Sequence edits in a minibinder against a Lachnospiraceae anti-sigma F factor antagonist

The target was an anti-sigma F factor antagonist from Lachnospiraceae: MKTENKLEMISPMVKNSGATYRVKEHCLIVELKSDLDHHVSIQVKEHSDRIIQTENIRHVIFDFSNTSFMDSSGIGVIMGRYKQVKFTGGSLAVTGITPPVDRILKISGLYKIIQKYETIKEALNAF

The starting design was an 88-residue minibinder: NIEEVLQKLPFSDYFKRKLREGVPRFSEEEQAEVLNALLIYYYAFEVYEIVKEEGNISEEEEEEFKETFEEHKGEVERVVEELIRKNQ

Predicted starting complex, target first:
């Protein structure tokens, strides 16, 4: 089992964003706190870019448990993170998907290249 | 922006011109609606390119993407035509 030190110092302290960030086992976990719209997508891109550049990140997980909406900006930020980790052989997963977000992920075709799991734990175990 | 995305998508020259002529009459919210529909279509193209590059795209998968593209194209056209009509 994973240890309790899975909570990395950078994730809980990111303030004034639509998401929190933590790193566990070379995986960047992005826990969305609100809808993934244009403003949140810019923040996620900026913060995740920095973390991926400075940490040894292989995989990304987006947790949608507190998110009921996503527009094309959200699709773009997910696609961008996918491309970054795919370059080094990594994967991108989504969890906590609600019906409205599920529909957007389906019509965008993203499910052809990313994986859906029920929980962050399941996603981590699958990597 | 709308123009950057529109140029990358396989719409007819007639449709592209019609949209370009209509956009100045759209509100900021309406322009955002158009851009959102265009970007969804554009990202579907990007997914298709990724899947093709990885190989093993089946005839069935090609057909699924073609259907998806036609649906997205139709949705963009529907949104744009409605907004043009509304703002005449």
């Amino acid at each position: 089992m994973k240890t309790e030190n899975k909570l990395e110092m950078i994730s809980p302290m990111v303030k004034n964003s639509g998401a929190t960030y933590r790193v566990k086992e070379h995986c960047l976990i992005v826990e969305l706190k609100s809808d993934l719209d244009h403003h949140v997508s810019i923040q996620v891109k900026e913060h995740s870019d920095r973390i991926i550049q400075t940490e040894n990140i292989r995989h990304v997980i987006f947790d949608f448990s507190n998110t009921s909406f996503m527009d094309s900006s959200g699709i773009g930020v997910i696609m961008g993170r996918y491309k970054q980790v795919k370059f080094t052989g990594g994967s991108l997963a989504v969890t906590g998907i609600t019906p409205p977000v599920d529909r957007i992920l389906k019509i965008s075709g993203l499910y052809k290249i990313i994986q859906k799991y029920e929980t962050i734990k399941e996603a981590l175990n699958a990597f | 922006n709308i123009e950057e995305v529109l140029q990358k998508l396989p719409f007819s020259d007639y449709f592209k011109r019609k949209l370009r002529e209509g956009v100045p009459r759209f509100s900021e919210e309406e322009q955002a609606e158009v851009l959102n529909a265009l970007l969804i279509y554009y990202y579907a193209f990007e997914v298709y390119e990724i899947v093709k590059e990885e190989g093993n795209i089946s005839e069935e998968e090609e057909e699924e993407f073609k259907e998806t593209f036609e649906e997205h194209k139709g949705e963009v056209e529907r949104v744009v035509e409605e907004l043009i009509r509304k703002n005449q």

Its third helix lay across the target, running from target S72 past I75, G76 and M79 to Y82, K83 and K86. Its fourth helix reached target I107 and K112. All structures were computed, and the effect of each edit was inferred from them rather than measured. Each variant was compared with the parent sequence, the best design up to that point.

The first variant combined I40A, E46K and E54D. Binder I40 had rested on target I107, E46 had paired with target K83, and E54 had bonded to target Y82 and K86. As a result of these edits, predicted affinity fell sharply. The alanine left I107, the lysine met only M79, and the aspartate kept K86 but lost Y82. The losses probably added up.

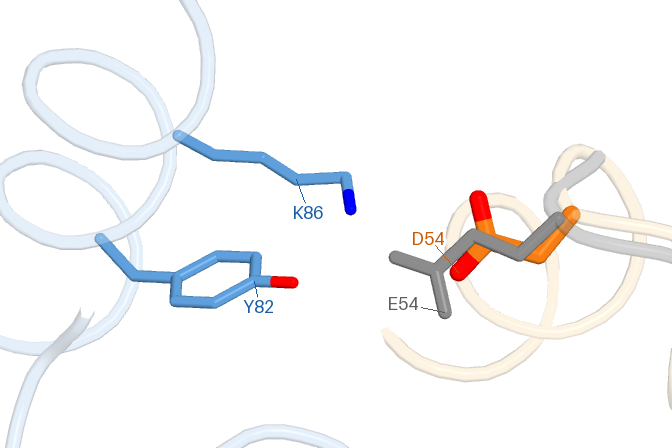
E54D beside target Y82 and K86, with the old side chain gray, the new one orange and target residues blue. Only one of the repeated predictions is pictured each time, with dashes for its possible hydrogen bonds; the text follows the consensus of the predictions, so the two can differ.

T68I replaced a helix 4 threonine that grazed target I107. It was predicted to make no difference to binding. The isoleucine only brushed target K106, I107 and G109, apparently burying too little surface to matter.

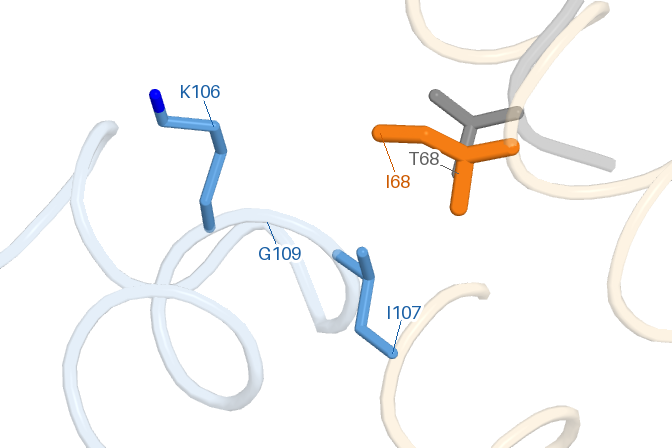
T68I with target K106, I107 and G109.

E29R reversed a charge on helix 3, at a position with no stable target contact. In its presence, predicted binding appeared unaffected, and the arginine likewise found no partner.

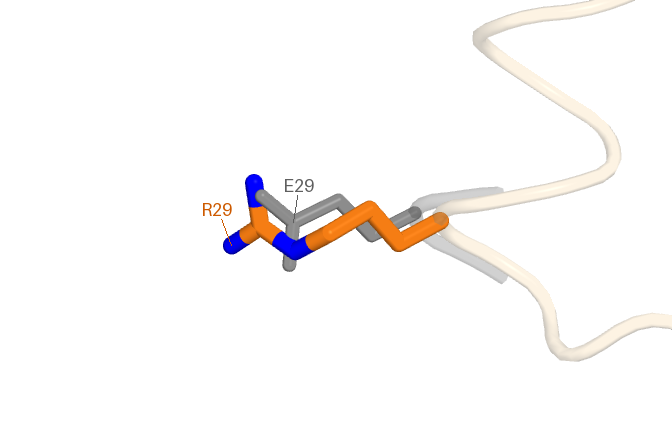
E29R, with no target residue near enough to draw.

F45V, E54Q and E70A came together. Of the old residues, only E54 had engaged the target, at Y82 and K86. These mutations boosted predicted affinity and entered the parent sequence. Q54 kept the hydrogen bond to Y82 without the salt bridge, and binder E46 gained contact with target M79. The K86 pairing was evidently dispensable, though no single edit could be credited.

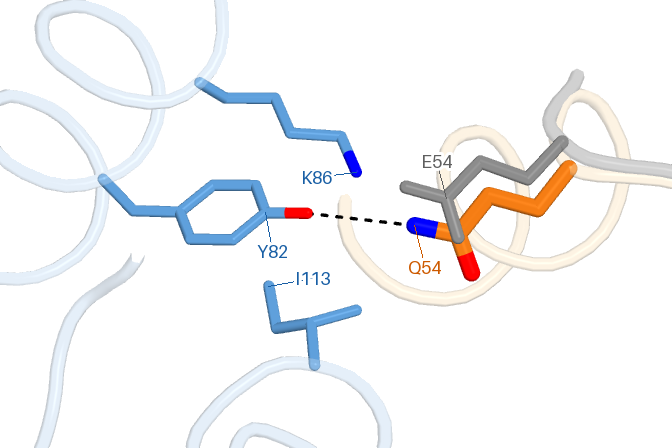
E54Q with target Y82, K86 and I113.

E46I replaced the glutamate that lay against target M79 and paired with K83. As a result, computed affinity decreased. Isoleucine still touched M79, as binder Y43 now did, but this apparently could not make up for the lost salt bridge.

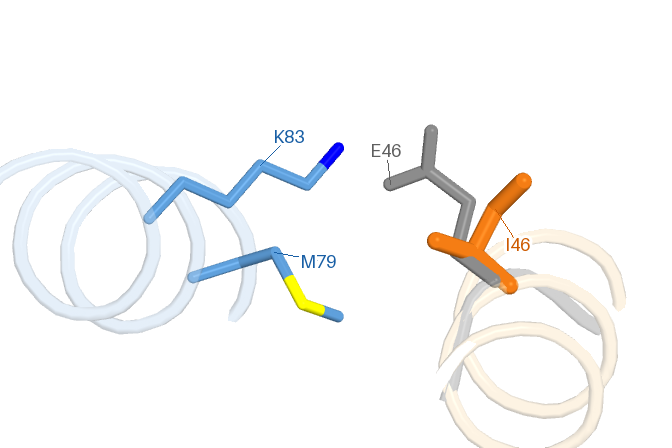
E46I with target M79 and K83.

V47W enlarged a valine seated among target M79, G109 and I113. It was predicted to impair binding severely. The complex could not be modelled with confidence, suggesting that an indole ring was too large for this space.

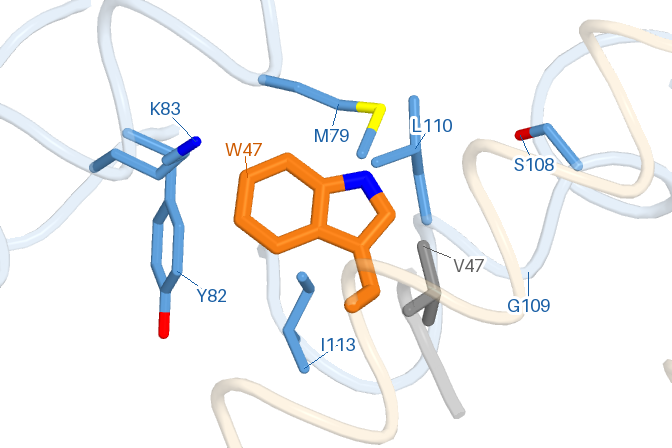
V47W among target residues including M79, G109 and I113.

The next variant carried E46D, E64R and H72N. Binder E46 had contacted target M79 and K83, E64 had paired with target K112, and H72 had leaned on target I107 and hydrogen-bonded to its backbone. With these edits, predicted binding appeared diminished. D46 kept its partners and N72 the hydrogen bond, but R64 put a positive charge beside K112, making repulsion a plausible cause.

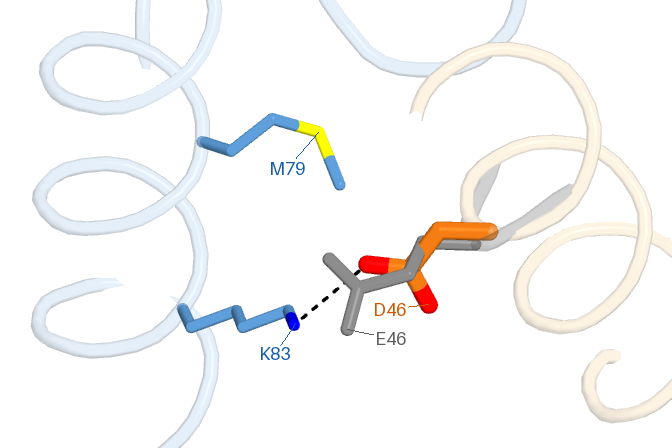
E46D with target M79 and K83.

A44G, V51G and E64D shortened residues that had, respectively, skimmed target I107 and S108, skimmed K112 and I113, and paired with K112. The mutations badly compromised predicted affinity, and no reliable binding geometry emerged. The glycines may have destabilized helix 3, though the aspartate could also have contributed.

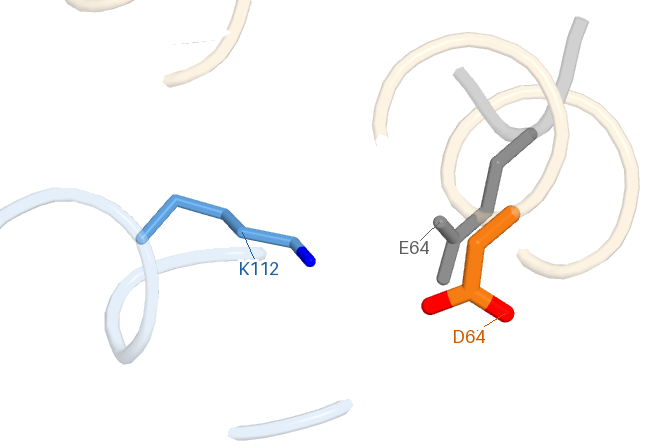
E64D with target K112.

H72N was then made alone, replacing the histidine that lay against target I107 and bonded to its backbone. As a result, predicted affinity increased, and the edit was carried forward. Asparagine kept the hydrogen bond, while binder I40, A44 and T68 gained contacts with target I75, S108 and I107, respectively. The smaller side chain may have let the helices settle closer. This also implicated E46D, E64R or both in the earlier decline.

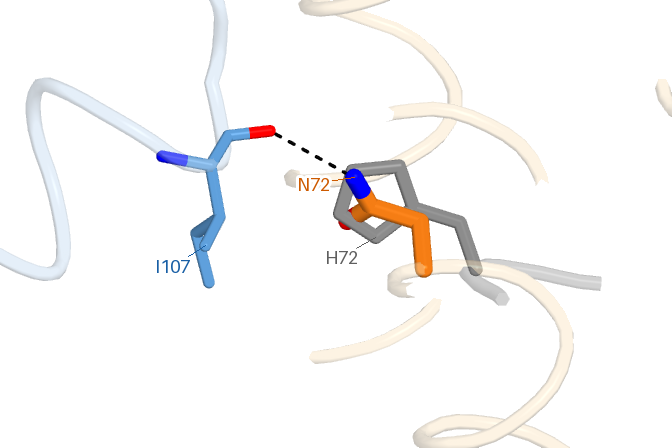
H72N with target I107.

N36K, E64D and F65H followed. Binder N36 had hydrogen-bonded to the side chain and backbone of target S72, while E64 and F65 had flanked target K112. Together the edits were predicted to weaken binding greatly. D64 and H65 still reached K112, but K36 merely brushed target D71 and S72, and a salt bridge from binder E71 to target R103 disappeared. Losing the bonds to S72 may have loosened that end of helix 3.

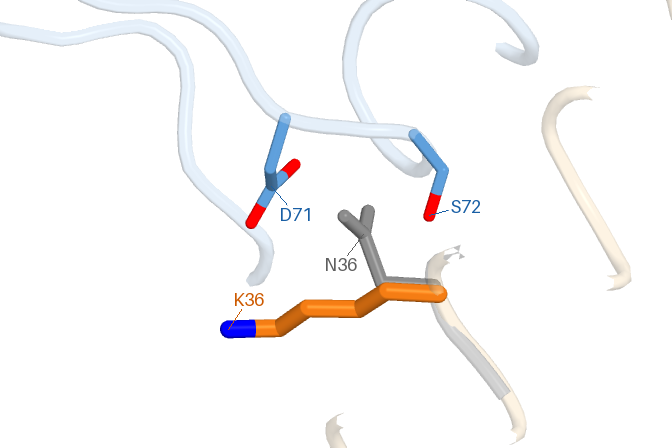
N36K with target D71 and S72.

V23L, T68I and N72T altered one residue without steady target contact and two that met target I107, T68 by packing and N72 through a backbone hydrogen bond. In their presence, modelled binding appeared unchanged. L23 stayed off the interface, while I68 and T72 touched the target only lightly. The contacts did not explain why losing the hydrogen bond cost so little.

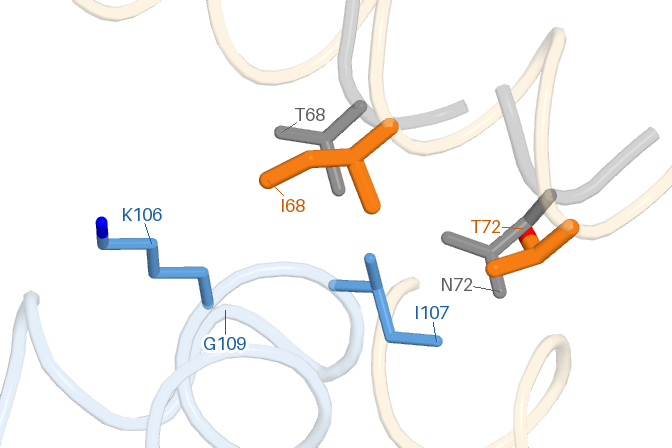
T68I and N72T with target K106, I107 and G109.

G22A changed a helix 2 glycine with no lasting target contact. The mutation spared predicted affinity. Alanine usually favors a helix more than glycine does, but here it made no contact and brought no evident benefit.

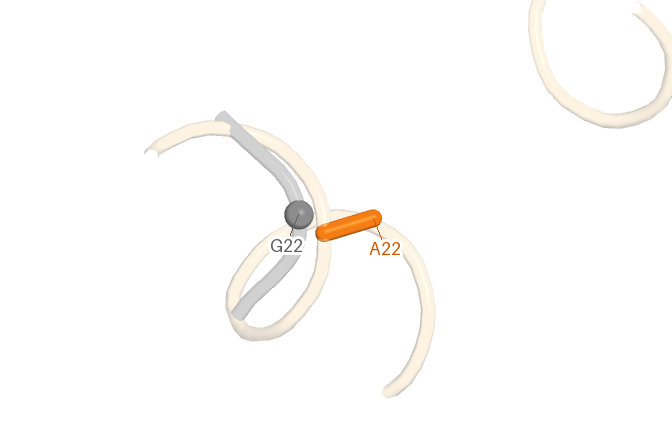
G22A, with no target residue within drawing range.

I40T, V47Y and I50L changed hydrophobic residues along helix 3. I40 had covered target S72, I75 and I107, V47 had met M79, G109 and I113, and I50 had rested on Y82 and I113. As a result of the edits, predicted affinity dropped steeply, with no dependable model of the complex. Tyrosine may have crowded position 47 as tryptophan seemed to, although the other edits were not tested separately.

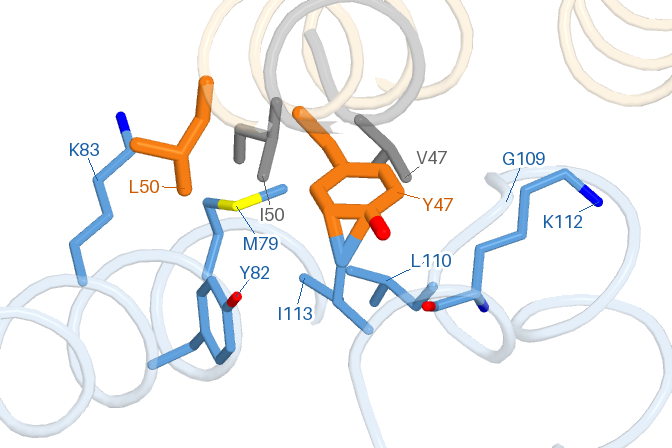
V47Y and I50L with target residues including M79, Y82, G109 and I113.

G22A and T68I returned alongside V47S. Binder G22 had been off the interface, T68 against target I107, and V47 against target M79, G109 and I113. The combination was predicted to improve binding and became the parent sequence. S47 hydrogen-bonded to the backbone of target S108, binder A44 formed a backbone-to-backbone bond with the same residue, and I68 and V51 lay against target I107 and K112, respectively. A closer fit around S108 may have helped, but serine's share was not isolated.

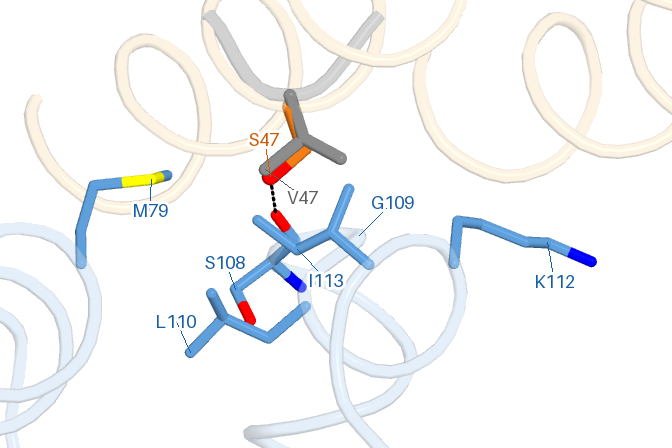
V47S with target residues including M79, S108 and G109.

I40F, A44Y and S47H put rings where I40 had contacted target S72, I75 and I107, and where A44 and S47 had bonded to target S108. With them, predicted binding appeared greatly diminished. The binder could not be placed with any certainty, probably because this closely fitted face could not hold so much added bulk.

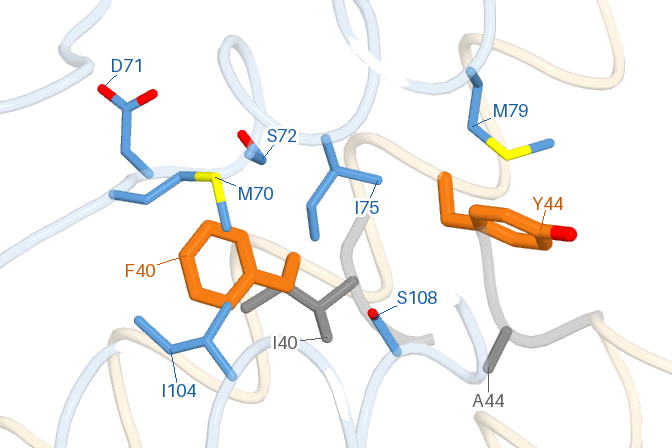
I40F and A44Y with target residues including S72, I75, M79 and S108.

S47V, Y48R and E81D changed the serine bonded to target S108 and two residues without steady contacts. The mutations left predicted affinity about where it was, so the parent sequence stood. Valine regained target M79 and I113, while both hydrogen bonds to S108 vanished. Hydrophobic packing and polar bonding seemed comparable solutions here.

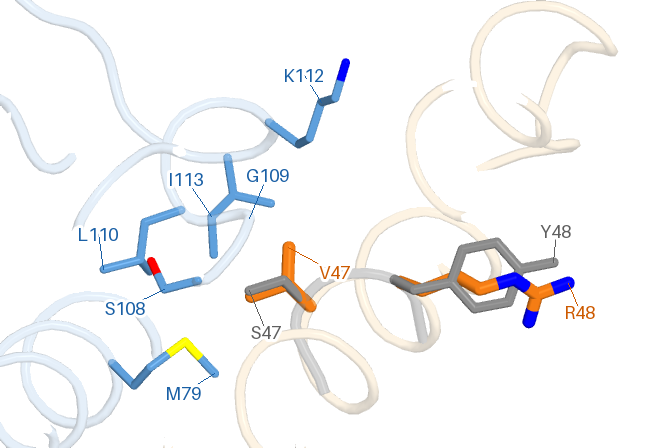
S47V and Y48R with target residues including M79, S108, G109 and I113.

Y43H, S47M and N72M replaced a tyrosine lying on target I75 and G76 and the side chains bonded to the backbone of target S108 and I107. As a result, computed affinity decreased markedly. H43 gained a bond to the backbone of target S72, and both methionines found packing partners, but the bonds to S108 and I107 were gone. Binder A44 also left S108, suggesting that the long M47 wedged the surfaces apart.

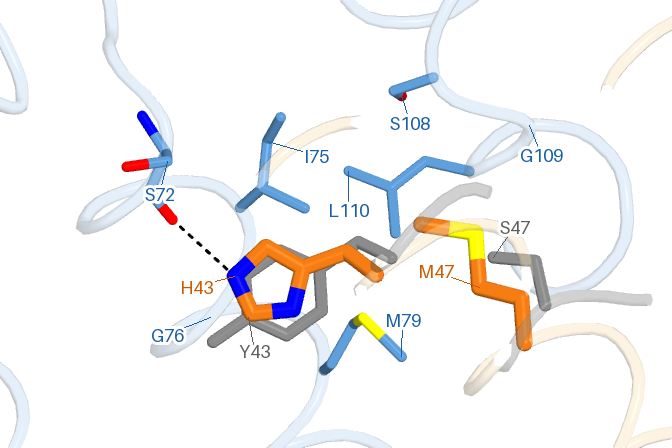
S47M and Y43H with target residues including S72, I75, G76 and S108.

L39N, A44Y and F65Q altered residues resting on target S72, S108 and K112, respectively. They were predicted to impair binding substantially. Each replacement kept its partner, and Y44 extended to target G109 and K112, but binder E64 lost K112 and I68 lost target I107. The tyrosine may have pushed helix 4 aside, though the loss of F65's ring could also have mattered.

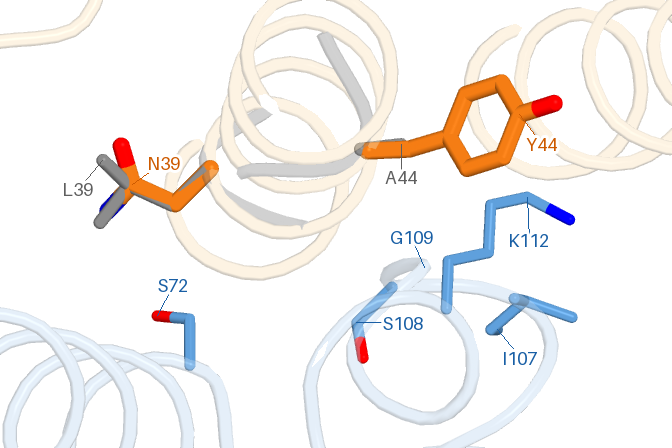
A44Y and L39N with target S72, I107, S108, G109 and K112.

The best design overall carried G22A, F45V, V47S, E54Q, T68I, E70A and H72N. Its interface was modelled with confidence, and it was predicted to bind far better than the start: NIEEVLQKLPFSDYFKRKLREAVPRFSEEEQAEVLNALLIYYYAVESYEIVKEQGNISEEEEEEFKEIFAENKGEVERVVEELIRKNQ

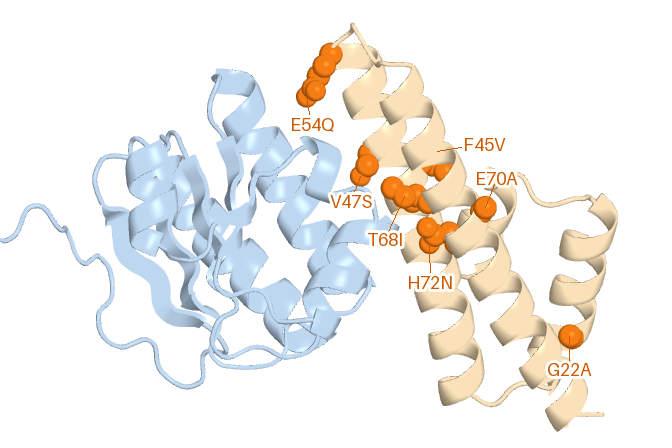
The final complex, with the target pale blue, the binder pale orange and side chains differing from the start as orange spheres.

Against this target, the predictions favored a binder whose helix 3 lay close to the surface. Binder I40, Y43 and I50 supplied hydrophobic cover for target I75, G76, Y82, I107 and I113. Positions 44 and 47, facing target S108 and G109, did best when small: alanine at 44, and serine or valine at 47. At binder position 72, asparagine was preferred to histidine beside the backbone of target I107.

Around that center, the favored designs kept binder N36 bonded to target S72, Q54 bonded to target Y82, and E46 and E64 paired with target K83 and K112. The predictions argued against bulk at position 47 and against removing the charge at 46. On the weaker evidence of combined edits, they also disfavored a ring at 44, glycines within helix 3, and positive charges facing the target's lysines.